User: How does a nanobody grip a surface where charged side chains sit among exposed hydrophobic ones, given that covering a charge costs it its water? The target is a DUF5622 domain-containing protein from Sulfolobaceae.

The target sequence is: MLKHGKYIYVDLGNKYLKVRVLKSRDENSPDRYVLTRFVTKYRPRNVEIVKLDNLPIEVRDKITNYFL

The starting nanobody is: QVQLVESGGGSVQAGGSLRLSCAASGSLSDFLLVGWFRQAPGKEREGVAALLTKDGTTYYADSVKGRFTVSLDNAKNTVYLQMNSLKPEDTALYYCAATDELPINPLDREFWGYWGQGTQVTVSA

Structure prediction before any mutation:
């Protein structure tokens, strides 16, 4: 079963969180970001990496509360 | 690959209580969220309650807050839904569910990928 959207990684400082981005949703909407369980300490290659501060506040708060 | 099996459904008069159980073939704590959805005839499947497996944080639909409680027993690998003060409007097929994703709205059905077959709850006036 194929999920729509693309994966990015969010730089958390000491680790990277895989996040699914729903391209059909508005760029400023927090609900375009779906957090996944996958975290790695290794910088991923050939994939977009974004800073935590570049995400909508609601998304940053969820990441901070659950993954930090 | 994981199987979810609900039990505990049945018929009850308004004001009564039921407890639903969901047993899993794999560890429920390996998911980000576990929880319950329901579908009444002619309606879309809607989120009822969800639980973050990491810390036990719960989320409820407004229609069930204060009446329903979701819980997870890791030792028994079972998620429960305690339903109190039941109303005829709670009549539905109740599904156990799990997901590896955490959307902004944890009760958004779109992001849940593992489902049981459902157990019927019928509440008579």
């Amino acid at each position: 079963m194929l999920k729509h959207g693309k994966y990015i990684y969010v730089d958390l400082g000491n680790k990277y969180l895989k996040v699914r981005v729903l391209k059909s949703r508005d760029e400023n909407s927090p609900d375009r970001y779906v957090l996944t369980r996958f975290v790695t300490k290794y910088r991923p290659r050939n994939v977009e990496i974004v800073k935590l501060d570049n995400l909508p506040i609601e998304v940053r708060d969820k990441i901070t509360n659950y993954f930090l | 690959q994981v199987q979810l099996v609900e039990s505990g459904g049945g018929s009850v008069q308004a004001g009564g209580s039921l407890r639903l159980s969901c047993a899993a073939s794999g560890s429920l704590s390996d998911f980000l969220l576990v929880g319950w959805f329901r579908q009444a005839p002619g309606k879309e499947r809607e989120g009822v309650a969800a639980l973050l497996t990491k810390d036990g944080t719960t989320y409820y639909a407004d229609s069930v807050k204060g009446r329903f409680t979701v819980s997870l027993d890791n030792a028994k690998n079972t998620v429960y839904l305690q339903m109190n003060s039941l109303k005829p409007e709670d009549t539905a097929l109740y599904y156990c569910a799990a997901t590896d994703e955490l959307p902004i709205n944890p009760l958004d059905r779109e992001f849940w990928g593992y489902w049981g077959q459902g157990t019927q709850v019928t509440v008579s006036a």

Expert: It has to cover the nonpolar patches while leaving polar groups either solvated or paired. All structures and binding effects discussed here are computed, not measured. Numbering runs sequentially along each chain, without an antibody scheme. Each variant is compared with the template, the best design so far.

User: The binder's Leu32, in CDR1, rests against the target's Thr36, Arg37 and Tyr66. What does Leu32 to Trp do?

Expert: It is predicted to weaken binding. Tryptophan keeps Arg37 and Tyr66 and reaches the target's Phe67, but loses Thr36, while the binder's Leu102 leaves the target's Lys62. The bulky ring may shift the neighbouring packing.

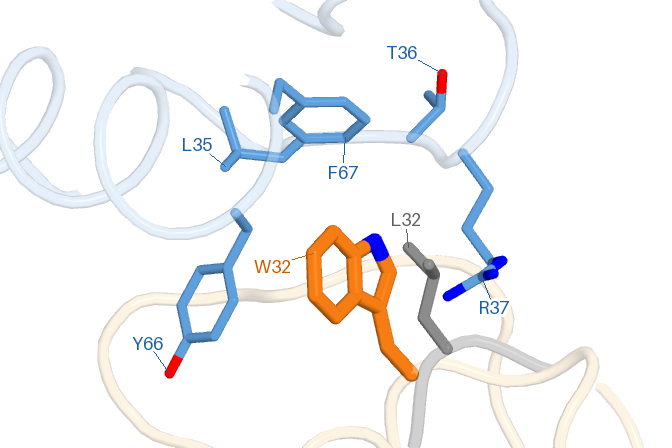
Leu32 to Trp near target Thr36, Arg37, Tyr66 and Phe67, with the old side chain gray, the new one orange and target residues blue. Here and below, any dashes link polar atoms that lie close in one sampled model; the discussion ignores those that don't recur across predictions.

User: In CDR3, Glu101 touches the target's Lys3 and Val34 and forms a salt bridge with its Arg20. How about Glu101 to Thr?

Expert: That variant is a poorer predicted binder. Threonine retains only Val34, probably being too short to replace the lost contacts with anything else.

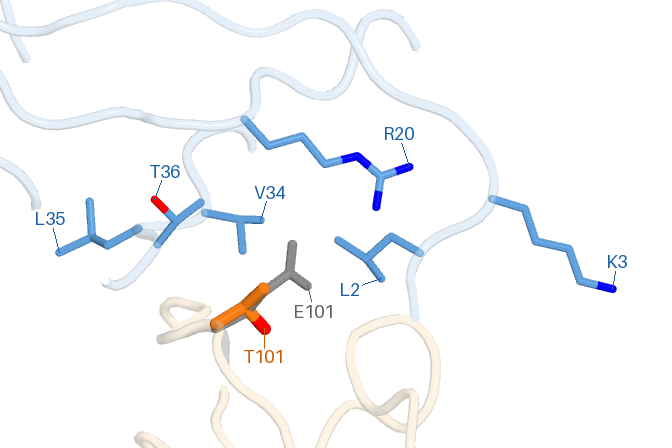
Glu101 to Thr beside target Lys3, Arg20 and Val34.

User: The binder's Leu102 makes a backbone-to-backbone hydrogen bond with the target's Leu35 and lies against that residue, Lys62 and Tyr66. What happens with Leu102 to Tyr?

Expert: Predicted binding is essentially unchanged, so leucine stays. Tyrosine keeps the same partners and the backbone bond, suggesting there is room for a ring but little reward for it.

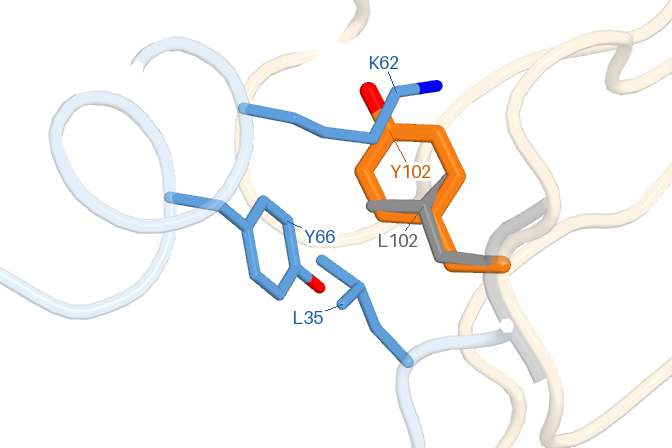
Leu102 to Tyr among target Leu35, Lys62 and Tyr66.

User: And Glu101 to Tyr, replacing the partner of the target's Lys3, Arg20 and Val34?

Expert: Binding is predicted to weaken. Tyrosine touches the target's Leu2, Val34 and Thr36 and hydrogen-bonds to its Tyr7, and the binder's Asp100 gains a backbone bond to the target's Arg37. These additions apparently fail to offset losing the salt bridge and accommodating a large ring.

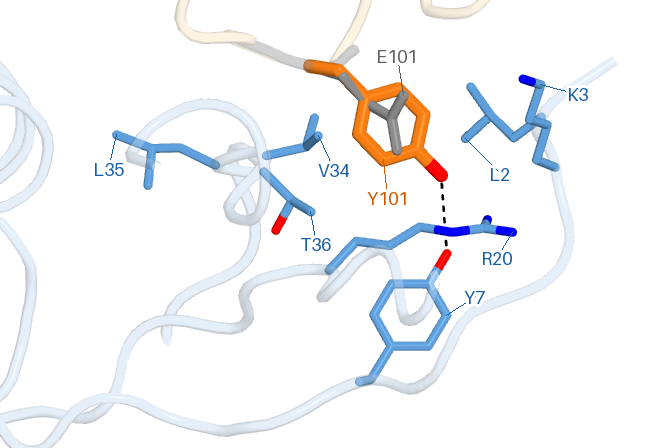
Glu101 to Tyr with target Leu2, Tyr7, Arg20, Val34 and Thr36.

User: Ile104 in CDR3 contacts the target's Pro30, Asp31, Glu58, Val59 and Lys62. What about Ile104 to Asn?

Expert: This is a better predicted binder and becomes the template. Asparagine touches only Pro30 and Asp31, but hydrogen-bonds to Asp31, and its backbone bonds to Lys62. An amide likely suits these charged surroundings better than a hydrocarbon that cannot pair with them.

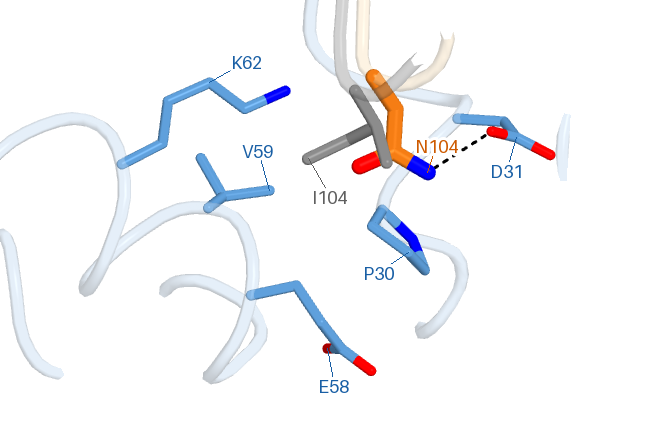
Ile104 to Asn near target Pro30, Asp31, Glu58, Val59 and Lys62.

User: Then Asn104 to Val, at the position now touching the target's Pro30 and bonded to its Asp31 and Lys62?

Expert: The substitution is predicted to weaken binding greatly. Valine still touches Pro30 and Asp31, but both hydrogen bonds disappear. The binder's Glu101 also leaves the target's Lys3, although Asp100 gains a salt bridge to the target's Arg37. Together with isoleucine, this points to polar pairing as what matters here.

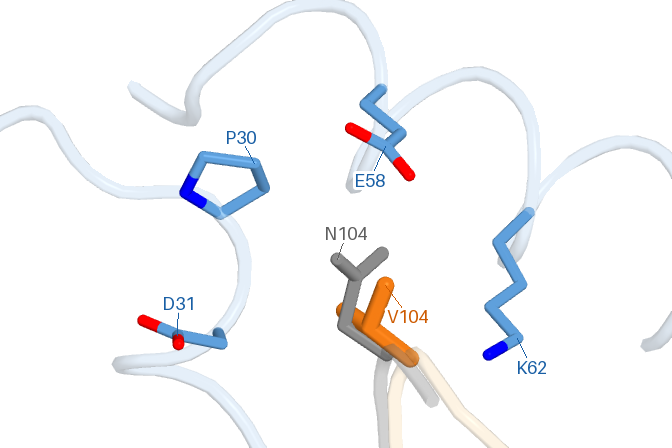
Asn104 to Val facing target Pro30, Asp31 and Lys62.

User: The backbone of the binder's Pro103 accepts a hydrogen bond from the target's Lys62. How does Pro103 to Val fare?

Expert: It gives a poorer predicted binder. Valine meets the target's Val34, but the Lys62 bond goes, and the binder's Asn104 loses its hold on the target's Asp31. Proline's ring probably holds the loop in a shape that positions its neighbour.

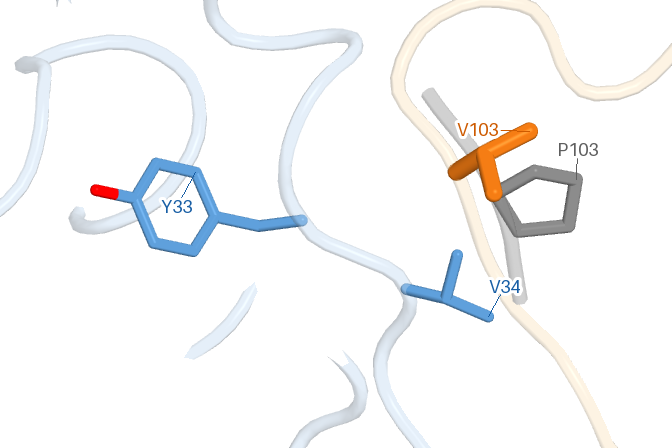
Pro103 to Val beside target Tyr33 and Val34.

User: In this template, Glu101 forms salt bridges with the target's Lys3 and Arg20 and still touches its Val34. What of Glu101 to Lys?

Expert: Reversing the charge is predicted to weaken binding. Lysine keeps only Val34, while the binder's Leu32 picks up the target's Phe67. Repulsion from Lys3 and Arg20 plausibly compounds the loss of the salt bridges.

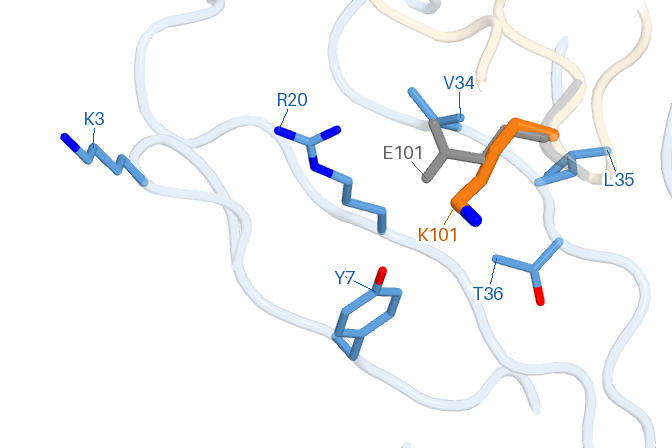
Glu101 to Lys near target Lys3, Arg20 and Val34.

User: Phe31 in CDR1 has no persistent contact with the target. Does Phe31 to Tyr matter?

Expert: Predicted binding stays about level, and the template is retained. Tyrosine also finds no lasting partner, so its hydroxyl presumably adds nothing to the interface.

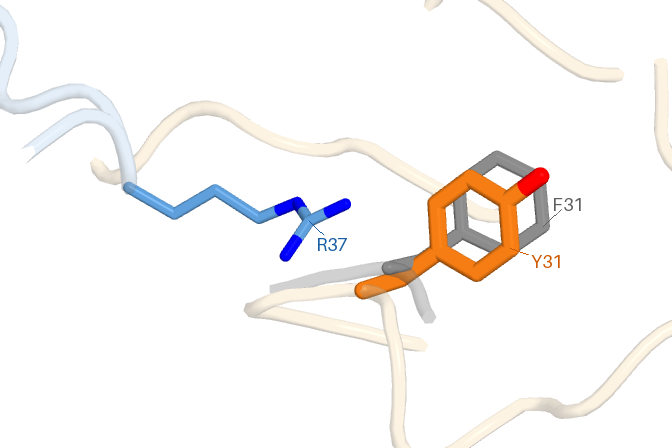
Phe31 to Tyr with target Arg37.

User: Leu102 now has its backbone bond and contact with the target's Leu35, and also touches its Lys62. What follows from Leu102 to Arg?

Expert: The variant is a far poorer predicted binder. No reliable bound arrangement emerges, so its contacts cannot be read. One possibility is that a positive charge is badly tolerated between hydrophobic Leu35 and positive Lys62.

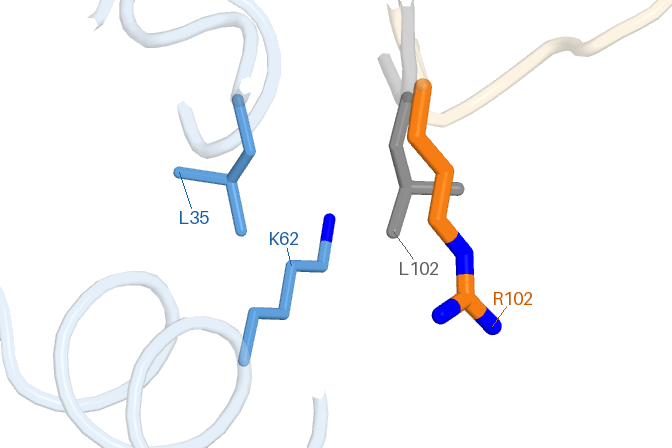
Leu102 to Arg with target Leu35 and Lys62.

User: Leu52 in CDR2 leans on the target's Tyr66. What is the effect of Leu52 to His?

Expert: It is predicted to weaken binding. Histidine still touches Tyr66, as the binder's Asp55 now does, and Asp100 gains a salt bridge with the target's Arg37. The contacts don't explain the decline, though a polar ring may be a less suitable cover for tyrosine than an aliphatic chain.

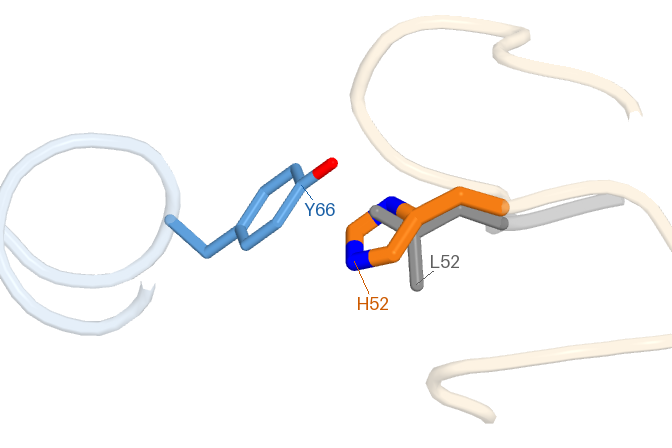
Leu52 to His against target Tyr66.

User: Ser29 in CDR1 makes no sustained contact with the target. And Ser29 to Gly?

Expert: There is no appreciable change in predicted binding, so serine stays. Glycine likewise remains out of contact, and any added flexibility seems to matter little.

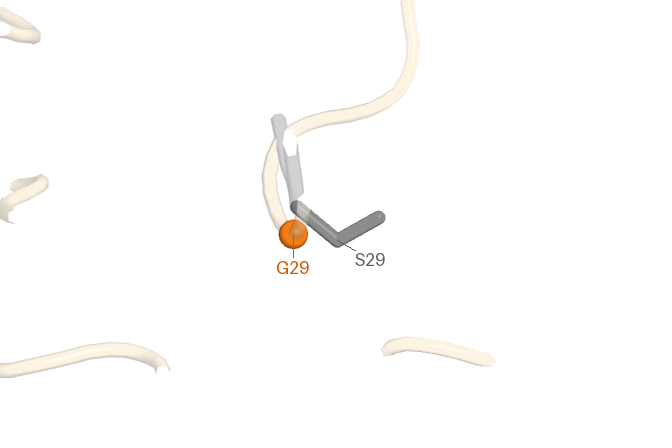
Ser29 to Gly, with no target residue close enough to be drawn.

User: Glu110 in CDR3 forms a salt bridge with the target's Arg25. How about Glu110 to Phe?

Expert: A poorer predicted binder results. Phenylalanine touches the target's Met1 instead, and the binder's Glu101 loses its salt bridge to the target's Lys3. A nonpolar contact at the chain's end seems a poor exchange for these charge pairs.

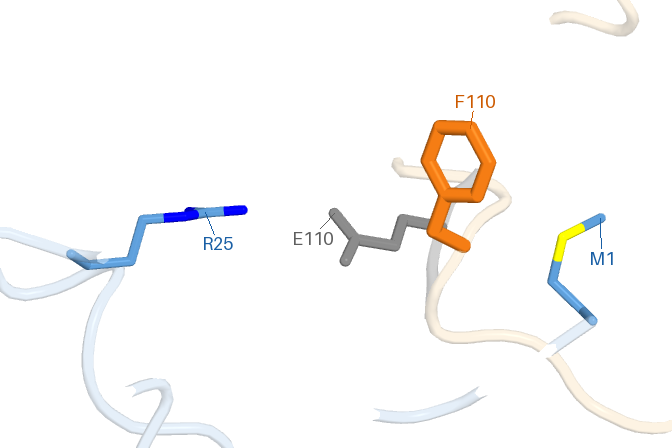
Glu110 to Phe near target Met1 and Arg25.

User: What does Leu102 to Phe do, where leucine sits against the target's Leu35 and Lys62?

Expert: Predicted binding is comparable, and leucine is kept. Phenylalanine preserves those contacts and the backbone bond to Leu35, adding contact with the target's Tyr66 and a backbone bond to Lys62. As with tyrosine, the site appears to accept a large uncharged side chain without favoring it.

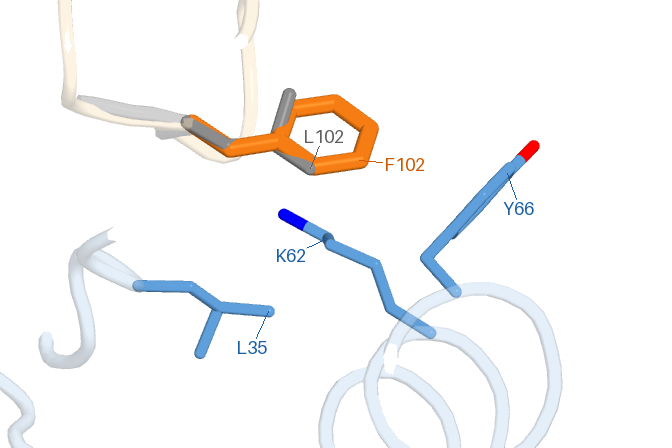
Leu102 to Phe among target Leu35, Lys62 and Tyr66.

User: Consider Glu101 to Leu, in place of the glutamate that pairs with the target's Lys3 and Arg20 and touches its Val34.

Expert: This leaves predicted binding about the same, and glutamate stays. Leucine loses the salt bridges but covers the target's Val34 and Thr36, while the binder's Pro103 also reaches Val34. The charge is therefore not indispensable. Well-fitted hydrophobic packing may compensate in a way that threonine, tyrosine and lysine do not, although the first two are compared on the earlier template.

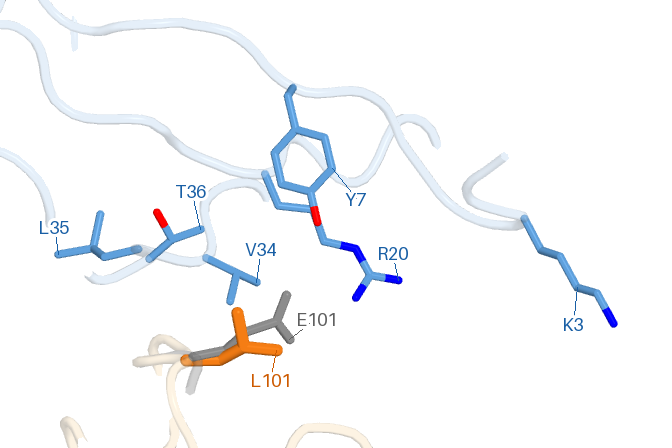
Glu101 to Leu near target Lys3, Arg20, Val34 and Thr36.

User: What about Glu110 to Asp, at the salt bridge with the target's Arg25?

Expert: Despite the conserved charge, it is predicted to weaken binding. Aspartate loses Arg25 and touches the target's Lys3, which the binder's Glu101 no longer contacts. The shorter side chain probably cannot reach the arginine.

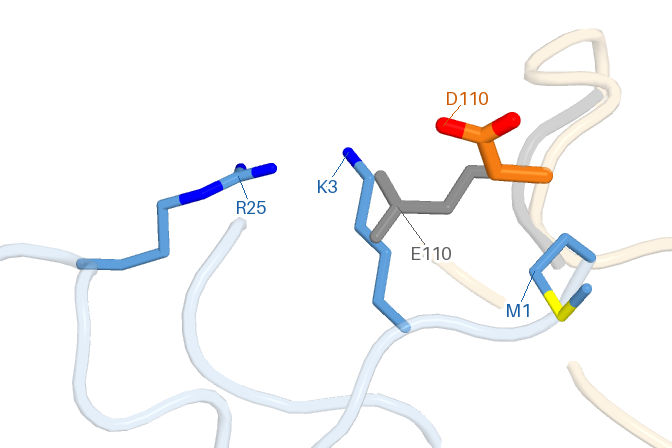
Glu110 to Asp with target Lys3 and Arg25.

User: And Leu52 to Ile, where the binder meets the target's Tyr66?

Expert: That is a far better predicted binder and becomes the template. Isoleucine still touches Tyr66, the binder's Asp55 now contacts and hydrogen-bonds to that tyrosine, and Leu32 reaches the target's Phe67. Branching nearer the backbone may settle CDR2 around the ring while preserving the nonpolar character that histidine lacks.

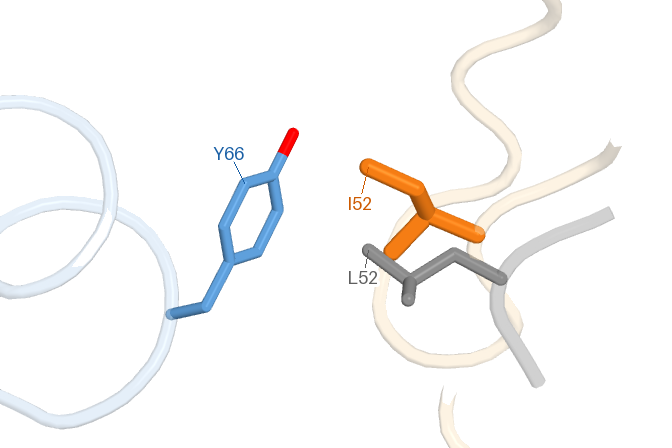
Leu52 to Ile against target Tyr66.

User: Which design comes out best overall?

Expert: The one carrying Ile104 to Asn and Leu52 to Ile. It is a far better predicted binder than the starting nanobody, and its interface is modelled with confidence.

Its sequence is: QVQLVESGGGSVQAGGSLRLSCAASGSLSDFLLVGWFRQAPGKEREGVAALITKDGTTYYADSVKGRFTVSLDNAKNTVYLQMNSLKPEDTALYYCAATDELPNNPLDREFWGYWGQGTQVTVSA

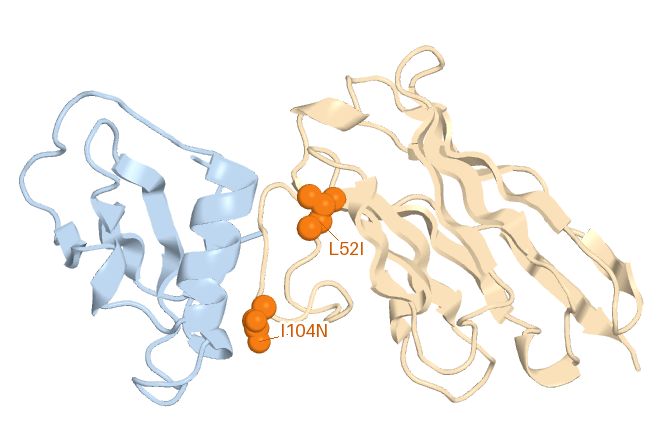
The final complex, with the target pale blue, the binder pale orange and side chains that differ from the start as orange spheres.

User: What does this target want from a binder?

Expert: The predictions favor nonpolar cover for its hydrophobic residues, with well-placed polar partners alongside. The target's Tyr66 is met by the binder's aliphatic Ile52 and hydrogen-bonded by Lys54, Asp55 and Thr57. Nearby, the binder's Leu32 covers the target's Thr36, Arg37 and Phe67, and Asp30 makes a backbone bond to Arg37.

In CDR3, position 102 bonds through its backbone to the target's Leu35 and suits leucine or an uncharged aromatic. Proline is favored at 103, and asparagine at 104, pairing with the target's Asp31 and Lys62. Position 101 takes either glutamate, for the target's Lys3 and Arg20, or leucine, for its Val34 and Thr36. Position 110 favors glutamate's charge and reach toward the target's Arg25. The binder's Phe111 covers the target's Leu22 and Val34, though no variant probes it.

Above all, the predictions argue against arginine at binder position 102 and valine at 104. They also disfavor tryptophan at 32, histidine at 52, threonine, tyrosine or lysine at 101, valine at 103, and phenylalanine or aspartate at 110.